# A nanobody against a KaiB domain-containing protein

The target is a KaiB domain-containing protein from Desulfobacter. Its binding site combines β-strand, helix and loop, offering exposed backbone for hydrogen bonding alongside nonpolar side chains. The binder is a nanobody, numbered sequentially along its chain rather than by an antibody scheme. All structures and binding outcomes here are computer predictions, not measurements.

Target sequence: MSNKEPARNPGIRRCVARLFVCGDALNSQRARENLRRLRETLDHVEFKVAVIDVNQAPQTALDQGVFVNPALQVLEPAPGMLIYGDLSDLTALASLFPKGDA

Starting nanobody: QVQLQESGGGLVQAGGSLRLSCAASGNISSIIATGWYRQAPGKEREFVAGITSGGITKYADSVKGRFTISRDNAKNTVYLQMNSLKPEDTAVYYCAVFARSGGYYNLVSDYWGQGTQVTVSS

This is the structural model for those sequences.
Amino acid sequence: MSNKEPARNPGIRRCVARLFVCGDALNSQRARENLRRLRETLDHVEFKVAVIDVNQAPQTALDQGVFVNPALQVLEPAPGMLIYGDLSDLTALASLFPKGDA
Amino acid sequence: QVQLQESGGGLVQAGGSLRLSCAASGNISSIIATGWYRQAPGKEREFVAGITSGGITKYADSVKGRFTISRDNAKNTVYLQMNSLKPEDTAVYYCAVFARSGGYYNLVSDYWGQGTQVTVSS
């Protein structure tokens, strides 16, 4: 008799990302604040986020396919994702980082 | 998902012109931007030109004034007109499409062509 336990879902515990902003533009200010709120809400996730100002490094943004800003480029977890906009839908964003089973 | 068909590469003498095409099919309403990238042997892939769904264009400094990106919305095709070609432009050119991938989020997925060779002889 062979019973298999269900696979454990470890969730997402680490996020490596770049936040692309355009100086002091209103949407970029909102994105910075909303990212801060997201990090506070998702205390199970270790965030490592670099902020990239496209006014100072435009080729870096374009090399990464970032034609619209603000944008959050998630490098970890794989395979990654690009989220554009001011990050205002915190509930939807939080769902991208599930806590997992214990 | 989005499928891409690239065309227009070839061999041309310095000073000549080529026009690359990137035709998109599938879930094309989700496309927010299309870009051209190139990779020469022994070098990292680099951005060449891009166009957003709203019509904003961007160019690498090395190609400004010589290359023009445009879009034909009726054909869902993005073109790269390459004029005044130099041997330094020799590379494999890739079309990349950036598209929304979900209904609830501003998530973006990237789709890449197989590449087309451009060779500029001196």

At the start, the nanobody's CDR3 loop runs along a target strand, with Asn106 and Val108 forming backbone hydrogen bonds to the target's Tyr84 and Leu82, respectively. The binder's Ala33, Phe47 and Phe98 gather around the target's Phe67, while framework residues Tyr37 and Phe47 meet the target's Leu62 and Asp63. Each mutant is built on, and compared with, the best design so far.

## 1. Positions 105 and 106

The first mutant changes tyrosine 105 to valine and asparagine 106 to proline. The predicted effect is strongly negative, and the starting design stays.

Tyr105 lies against the target's Ala92 and Leu96 and hydrogen-bonds to Ser95, while Asn106 pairs with the backbone of the target's Tyr84. The mutant cannot be placed reliably. Proline lacks a backbone NH and may disrupt strand pairing, though the swaps are not separated.

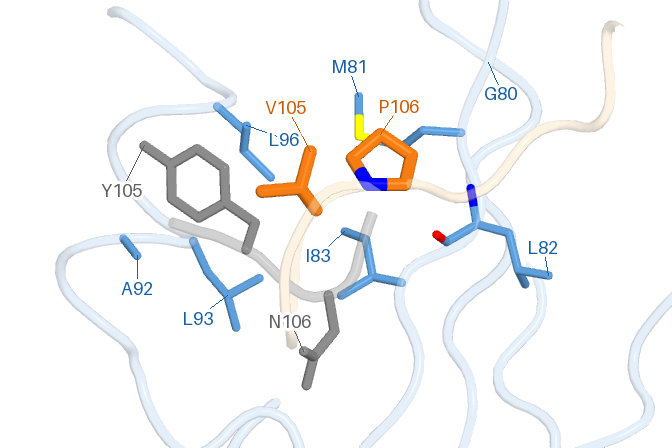
Tyrosine 105 to valine and asparagine 106 to proline, overlaid on the earlier pose, with old side chains gray, new ones orange and target residues, including Ile83, Ala92 and Leu96, blue. Here and below, any dashes link polar atoms that lie close in one sampled model; the discussion ignores those that don't recur across predictions.

## 2. Positions 58 and 109

Changing lysine 58 to leucine and serine 109 to arginine has a positive predicted effect, and both swaps carry forward.

In CDR2, Lys58 touches the target's Leu62, whereas Leu58 turns to Phe67, plausibly a better match for an uncharged side chain. Position 109 makes no lasting contact before or after, though an indirect contribution remains possible. The gain comes despite Arg100 no longer resting on the target's Tyr84 and Tyr105 losing its bond to the target's Ser95.

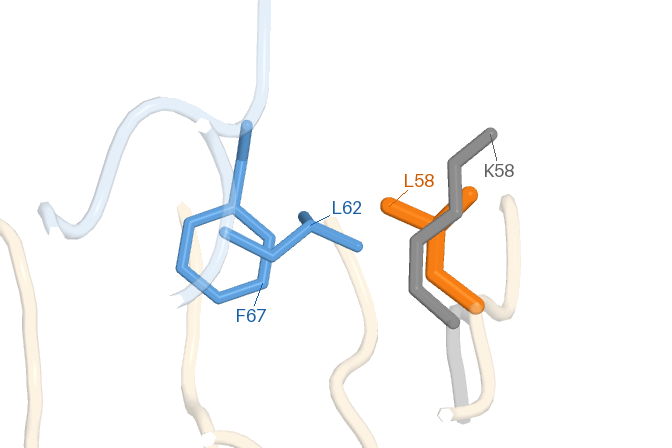
Lysine 58 to leucine, beside the target's Leu62 and Phe67.

## 3. Positions 33 and 50

With alanine 33 to phenylalanine and glycine 50 to aspartate, the predicted effect is large and negative. Neither is kept.

Ala33 in CDR1 touches the target's Phe67, and Gly50 in CDR2 grazes the same ring. No dependable complex emerges for the mutant. A charge beside that nonpolar ring could be costly, as could the added bulk of either swap.

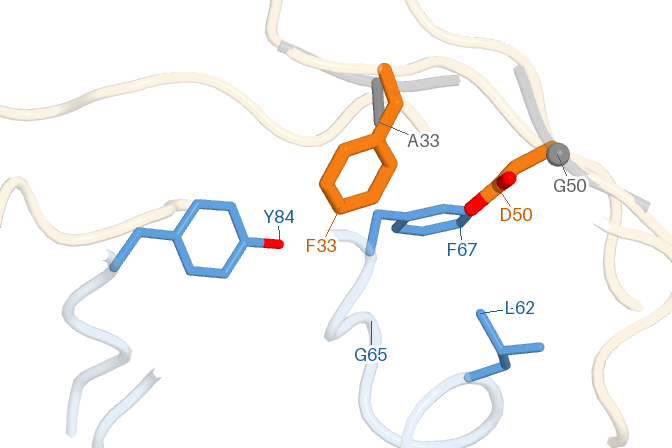
Alanine 33 to phenylalanine and glycine 50 to aspartate, overlaid on the earlier pose near the target's Leu62, Phe67 and Tyr84.

## 4. Positions 98 and 105

This mutant combines phenylalanine 98 to methionine with tyrosine 105 to valine. It is set aside, its predicted effect being strongly negative.

Phe98 in CDR3 covers the target's Gly65 and Phe67, but Met98 retains only Phe67. Val105 reaches the target's Ala92 and Leu93, where Tyr105 now only brushes Ile83 and Tyr84, and the binder's Tyr37 also gains Phe67. These additions do not compensate, perhaps because a flat ring fits the target's loop better than a flexible chain.

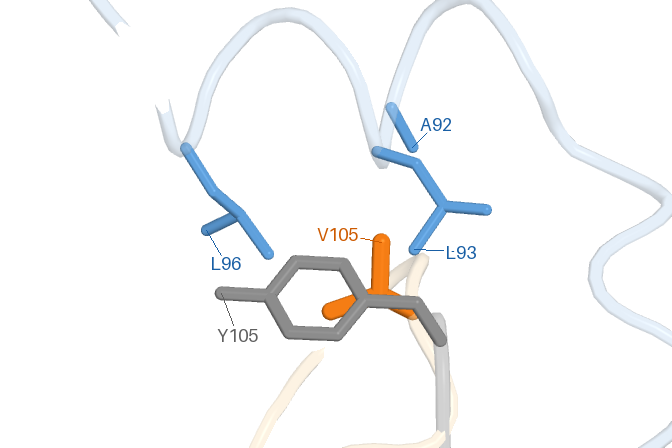
Tyrosine 105 to valine, with the target's Ala92, Leu93 and Leu96.

## 5. Positions 50 and 108

Swapping glycine 50 to glutamate and valine 108 to tyrosine gives a sharply negative predicted effect, so the best design so far stands.

Val108 bonds to the backbone of the target's Leu82 and nestles against Leu82 and Tyr84. The mutant's position on the target is uncertain. Tyrosine may overfill that space, and glutamate again brings charge toward the target's Phe67.

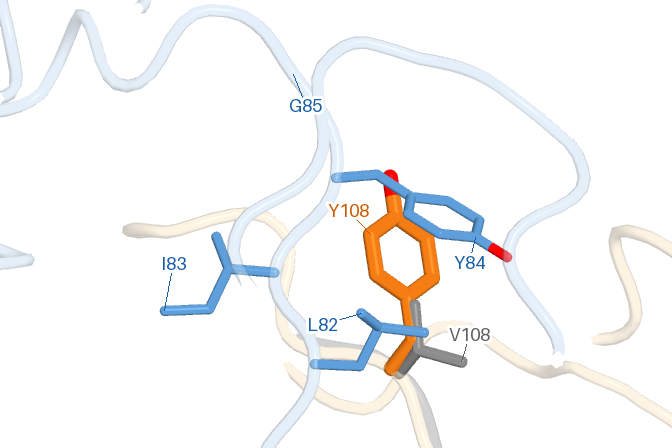
Valine 108 to tyrosine, overlaid on the earlier pose by the target's Leu82 and Tyr84.

## 6. Positions 32 and 35

Two CDR1 swaps, isoleucine 32 to phenylalanine and glycine 35 to tyrosine, produce a large negative predicted effect and are dropped.

Ile32 leans on the target's Tyr84, and Gly35 lies just within reach of its Phe67. With both rings added, no arrangement is convincing. Crowding is a reasonable guess, particularly where glycine had no side chain to accommodate.

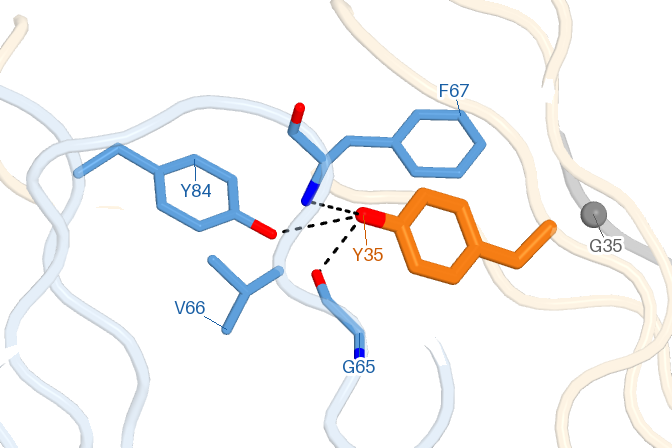
Glycine 35 to tyrosine, near the target's Gly65, Val66, Phe67 and Tyr84.

## 7. Positions 34 and 108

For threonine 34 to serine with valine 108 to leucine, the predicted effect is strongly negative. Both are discarded.

Thr34 hardly meets the target's Phe67, while Val108 sits directly on the target strand. The mutant yields no trustworthy pose. Valine branches close to the backbone and favors strand geometry, so the longer leucine may fit less well, although the serine could also matter.

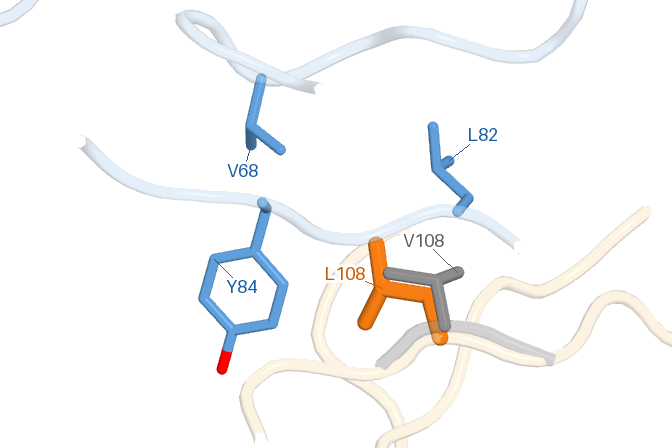
Valine 108 to leucine, among the target's Val68, Leu82 and Tyr84.

## 8. Positions 98 and 105

Here the swaps are phenylalanine 98 to leucine and tyrosine 105 to phenylalanine. The predicted effect is heavily negative, leaving the best design so far unchanged.

The complex is too uncertain to read new contacts. Tyr105 only skims the target and loses just a hydroxyl, so suspicion falls on removing the Phe98 ring from the target's Gly65 and Phe67, as in mutant 4.

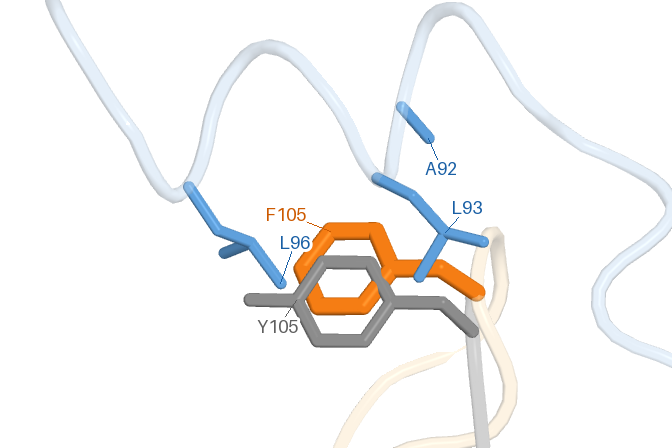
Tyrosine 105 to phenylalanine, with the target's Ala92, Leu93 and Leu96.

## 9. Positions 50 and 104

Glycine 50 to threonine, paired with tyrosine 104 to aspartate, has a strongly negative predicted effect and is not retained.

The original residues make only glancing contacts, Gly50 with the target's Phe67 and Tyr104 with its Ala92, yet the mutant cannot be docked with confidence. Threonine is uncharged, so if position 50 is responsible, lack of room would explain all its replacements better than charge alone.

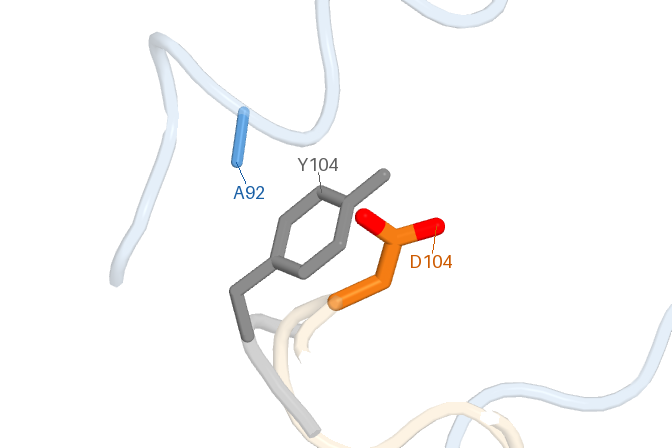
Tyrosine 104 to aspartate, overlaid on the earlier pose beside the target's Ala92.

## 10. Positions 105 and 106

When tyrosine 105 to valine accompanies asparagine 106 to tryptophan, the predicted effect is positive. This mutant becomes the best design so far.

Asn106 engages only the target's Tyr84. Trp106 keeps the backbone pairing there and spreads across the target's Ile83, Asp89, Ala92, Leu93 and Leu96. Val105 has no persistent contact, and the binder's Phe98 gains the target's Leu82. The broad indole ring probably helps by covering a largely nonpolar patch between strand and helix, though valine may assist by making room.

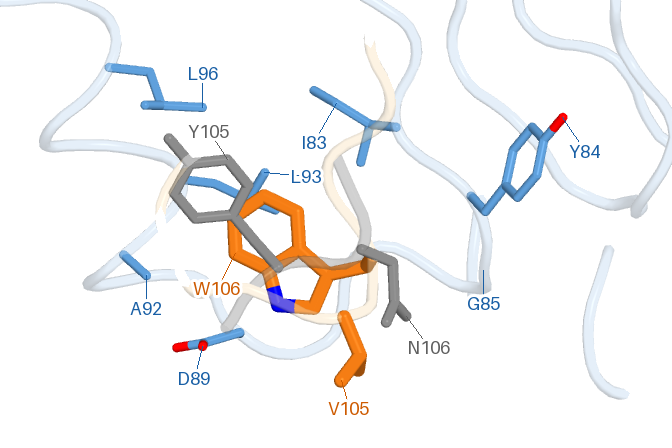
Asparagine 106 to tryptophan and tyrosine 105 to valine, with the target's Ile83, Tyr84, Asp89, Ala92, Leu93 and Leu96.

## 11. Positions 107 and 108

The predicted effect of leucine 107 to lysine plus valine 108 to leucine is strongly negative, and the pair is abandoned.

Leu107 rests on the target's Met81, next to the backbone pairing made by Val108. No reliable pose remains. Lysine brings charge to a nonpolar contact, and Leu108, shared with mutant 7, may again suit the strand poorly.

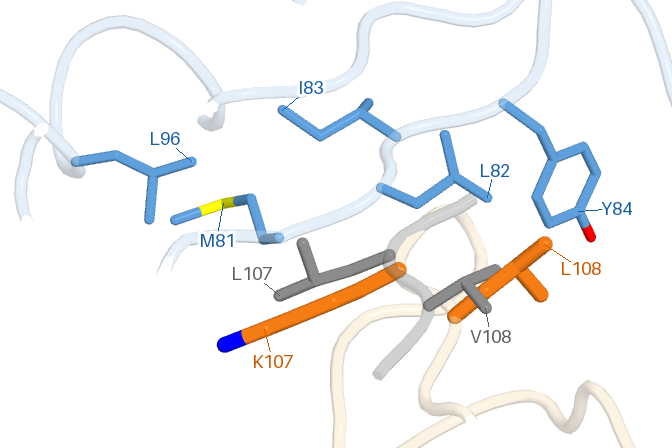
Leucine 107 to lysine and valine 108 to leucine, along the target's Met81, Leu82, Ile83 and Tyr84.

## 12. Positions 33 and 107

Changing alanine 33 to leucine and leucine 107 to phenylalanine has a negative predicted effect, so the design from mutant 10 stays.

Both positions keep their target partners, Phe67 for residue 33 and Met81 for residue 107. The binder's Phe98, however, loses the target's Leu82. That hints at a shifted fit without showing which swap causes it.

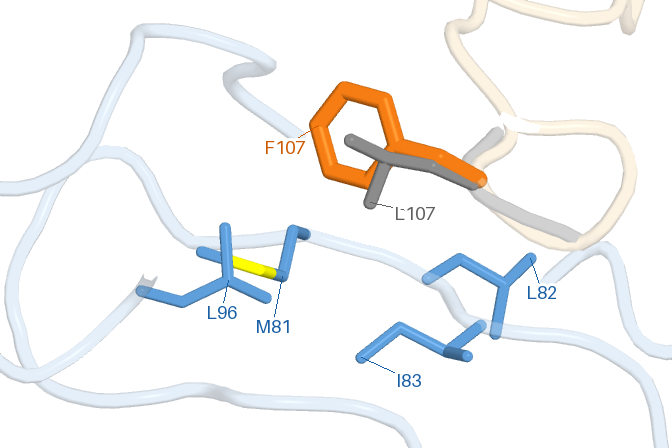
Leucine 107 to phenylalanine, near the target's Met81, Ile83 and Leu96.

## 13. Positions 58 and 98

This mutant carries leucine 58 to asparagine and phenylalanine 98 to methionine. A large negative predicted effect rules it out.

Position 58 leaves the target's Phe67 for Leu62. Met98 holds the target's Phe67 and Leu82 but, as before, loses Gly65. A new contact between the binder's Phe47 and the target's Asp63 does not offset what looks like thinner nonpolar cover over the target's loop.

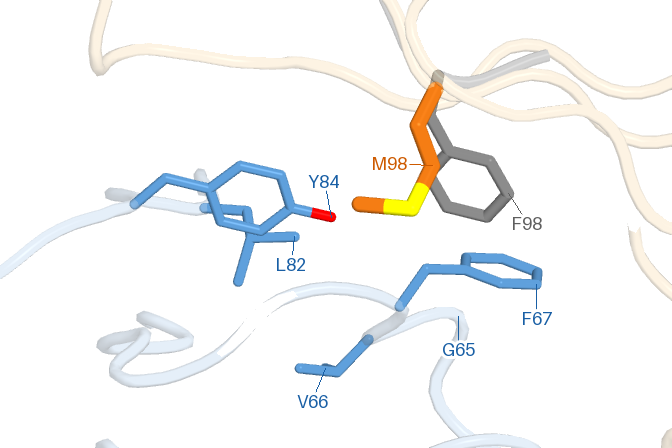
Phenylalanine 98 to methionine, with the target's Gly65, Phe67 and Leu82.

## 14. Positions 33 and 107

Alanine 33 to leucine returns, now with leucine 107 to tyrosine. The predicted effect is strongly negative, and neither swap advances.

The contacts with the target's Phe67 and Met81 can no longer be modelled confidently. This mutant differs from mutant 12 only by a hydroxyl at position 107 and fares worse, suggesting that the extra length or polarity is unwelcome there.

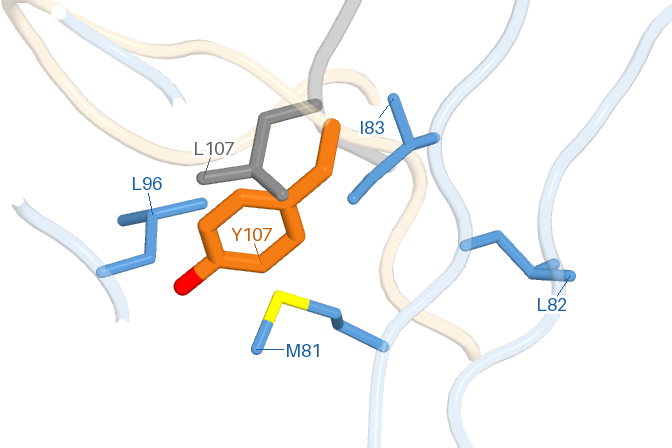
Leucine 107 to tyrosine, overlaid on the earlier pose near the target's Met81, Ile83 and Leu96.

## 15. Positions 33 and 104

Together, alanine 33 to tryptophan and tyrosine 104 to valine have a steeply negative predicted effect. The best design so far is unchanged.

Trp33 still touches the target's Phe67, and the binder's Ile32 joins it. But Phe47 loses that ring, Tyr37 loses its hydrogen bond to the target's Leu62 backbone, and Val104 gives up Tyr104's contact with the target's Ala92. The bulky indole may be pushing the framework away.

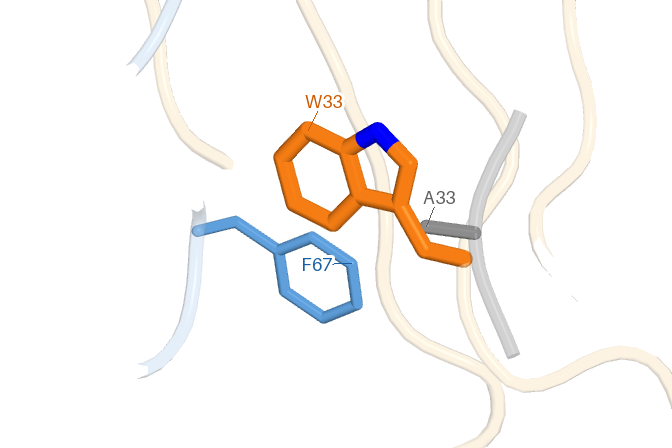
Alanine 33 to tryptophan, against the target's Phe67.

## 16. Positions 98 and 106

With phenylalanine 98 to arginine and tryptophan 106 to glycine, the predicted effect is again large and negative. Both swaps are dropped.

The mutant finds no credible placement. Arginine introduces charge where Phe98 meets the target's Gly65, Phe67 and Leu82, and glycine removes the ring spanning its strand and helix. Either could weaken the modelled interface.

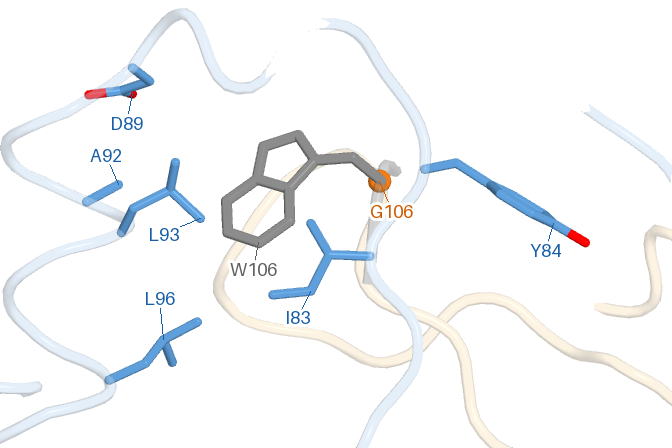
Tryptophan 106 to glycine, with the target's Ile83, Asp89, Ala92, Leu93 and Leu96.

## 17. Positions 106 and 108

Pairing tryptophan 106 to glycine with valine 108 to alanine gives a negative predicted effect, and the pair is not kept.

Both backbone pairings survive, and Ala108 still touches the target's Leu82 and Tyr84. Gone are the tryptophan's side-chain contacts and Phe98's contact with the target's Leu82. Strand pairing appears able to hold the pose, with side chains adding predicted strength. Since Gly106 is common to both, the steeper fall in mutant 16 points toward Arg98.

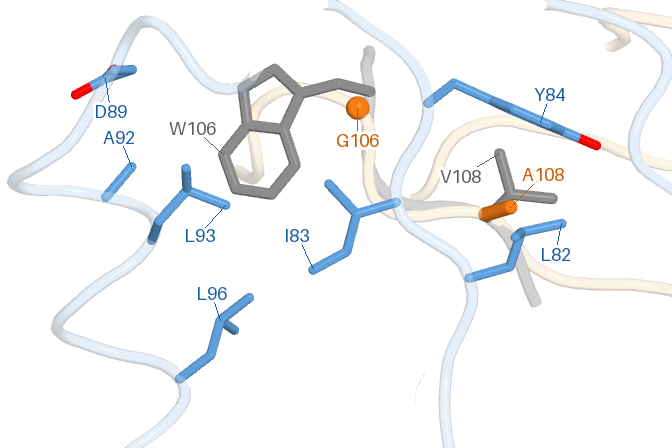
Tryptophan 106 to glycine and valine 108 to alanine, with the target's Leu82, Ile83, Tyr84 and Leu93.

## 18. Positions 32 and 33

For isoleucine 32 to leucine with alanine 33 to leucine, the predicted effect is positive, and both swaps are adopted.

Residue 32 still meets the target's Tyr84 and residue 33 its Phe67, so the contacts alone do not explain the gain. The leucines may fit these rings more closely. Leu33 also appears in mutants 12 and 14, which suggests that their losses arise at position 107 or that Leu33 needs Leu32 beside it.

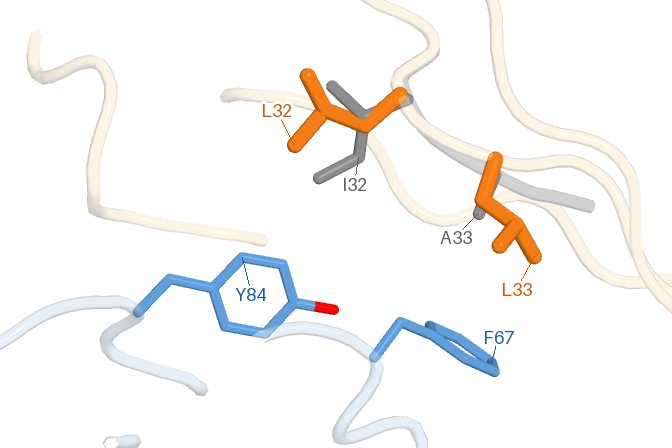
Isoleucine 32 to leucine and alanine 33 to leucine, with the target's Phe67 and Tyr84.

## What the target wants from a binder

Mutant 18 is the best design overall, with a confidently modelled interface and far better predicted binding than the start. It carries Leu32, Leu33, Leu58, Val105, Trp106 and Arg109.

Final nanobody: QVQLQESGGGLVQAGGSLRLSCAASGNISSILLTGWYRQAPGKEREFVAGITSGGITLYADSVKGRFTISRDNAKNTVYLQMNSLKPEDTAVYYCAVFARSGGYVWLVRDYWGQGTQVTVSS

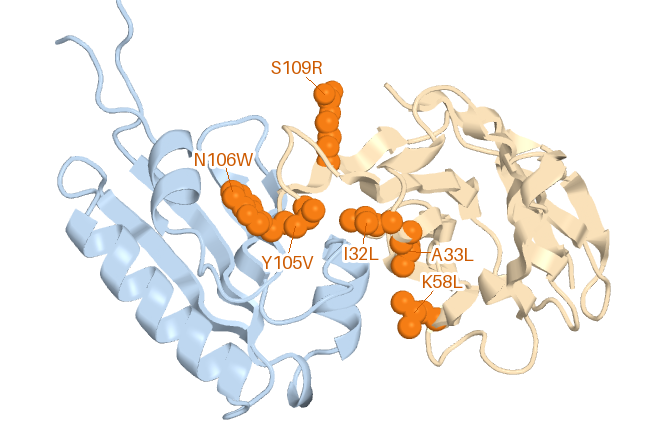
The final complex, with the target pale blue, the binder pale orange and side chains that differ from the start as orange spheres.

The predictions favor a CDR3 that pairs with the target strand through the backbones of residues 106 and 108. Tryptophan suits 106, covering the nonpolar patch and, in the final model, hydrogen-bonding to the target's Asp89. Compact valine suits 108, leucine at 107 meets the target's Met81, and Tyr104 touches its Ala92.

Around the target's Phe67, they favor an aromatic ring at binder position 98 and leucines at 33 and 58, with Leu32 against the target's Tyr84. Framework Tyr37 and Phe47 hold the target's Leu62 and Asp63 region through hydrogen bonds and packing.

Because the swaps come in pairs, individual liabilities remain inferences. The predictions argue against proline at 106, larger residues at 108, charged or aromatic residues at 107, rings at 33, charge near the target's Phe67, and replacing Phe98, Gly35 or Gly50.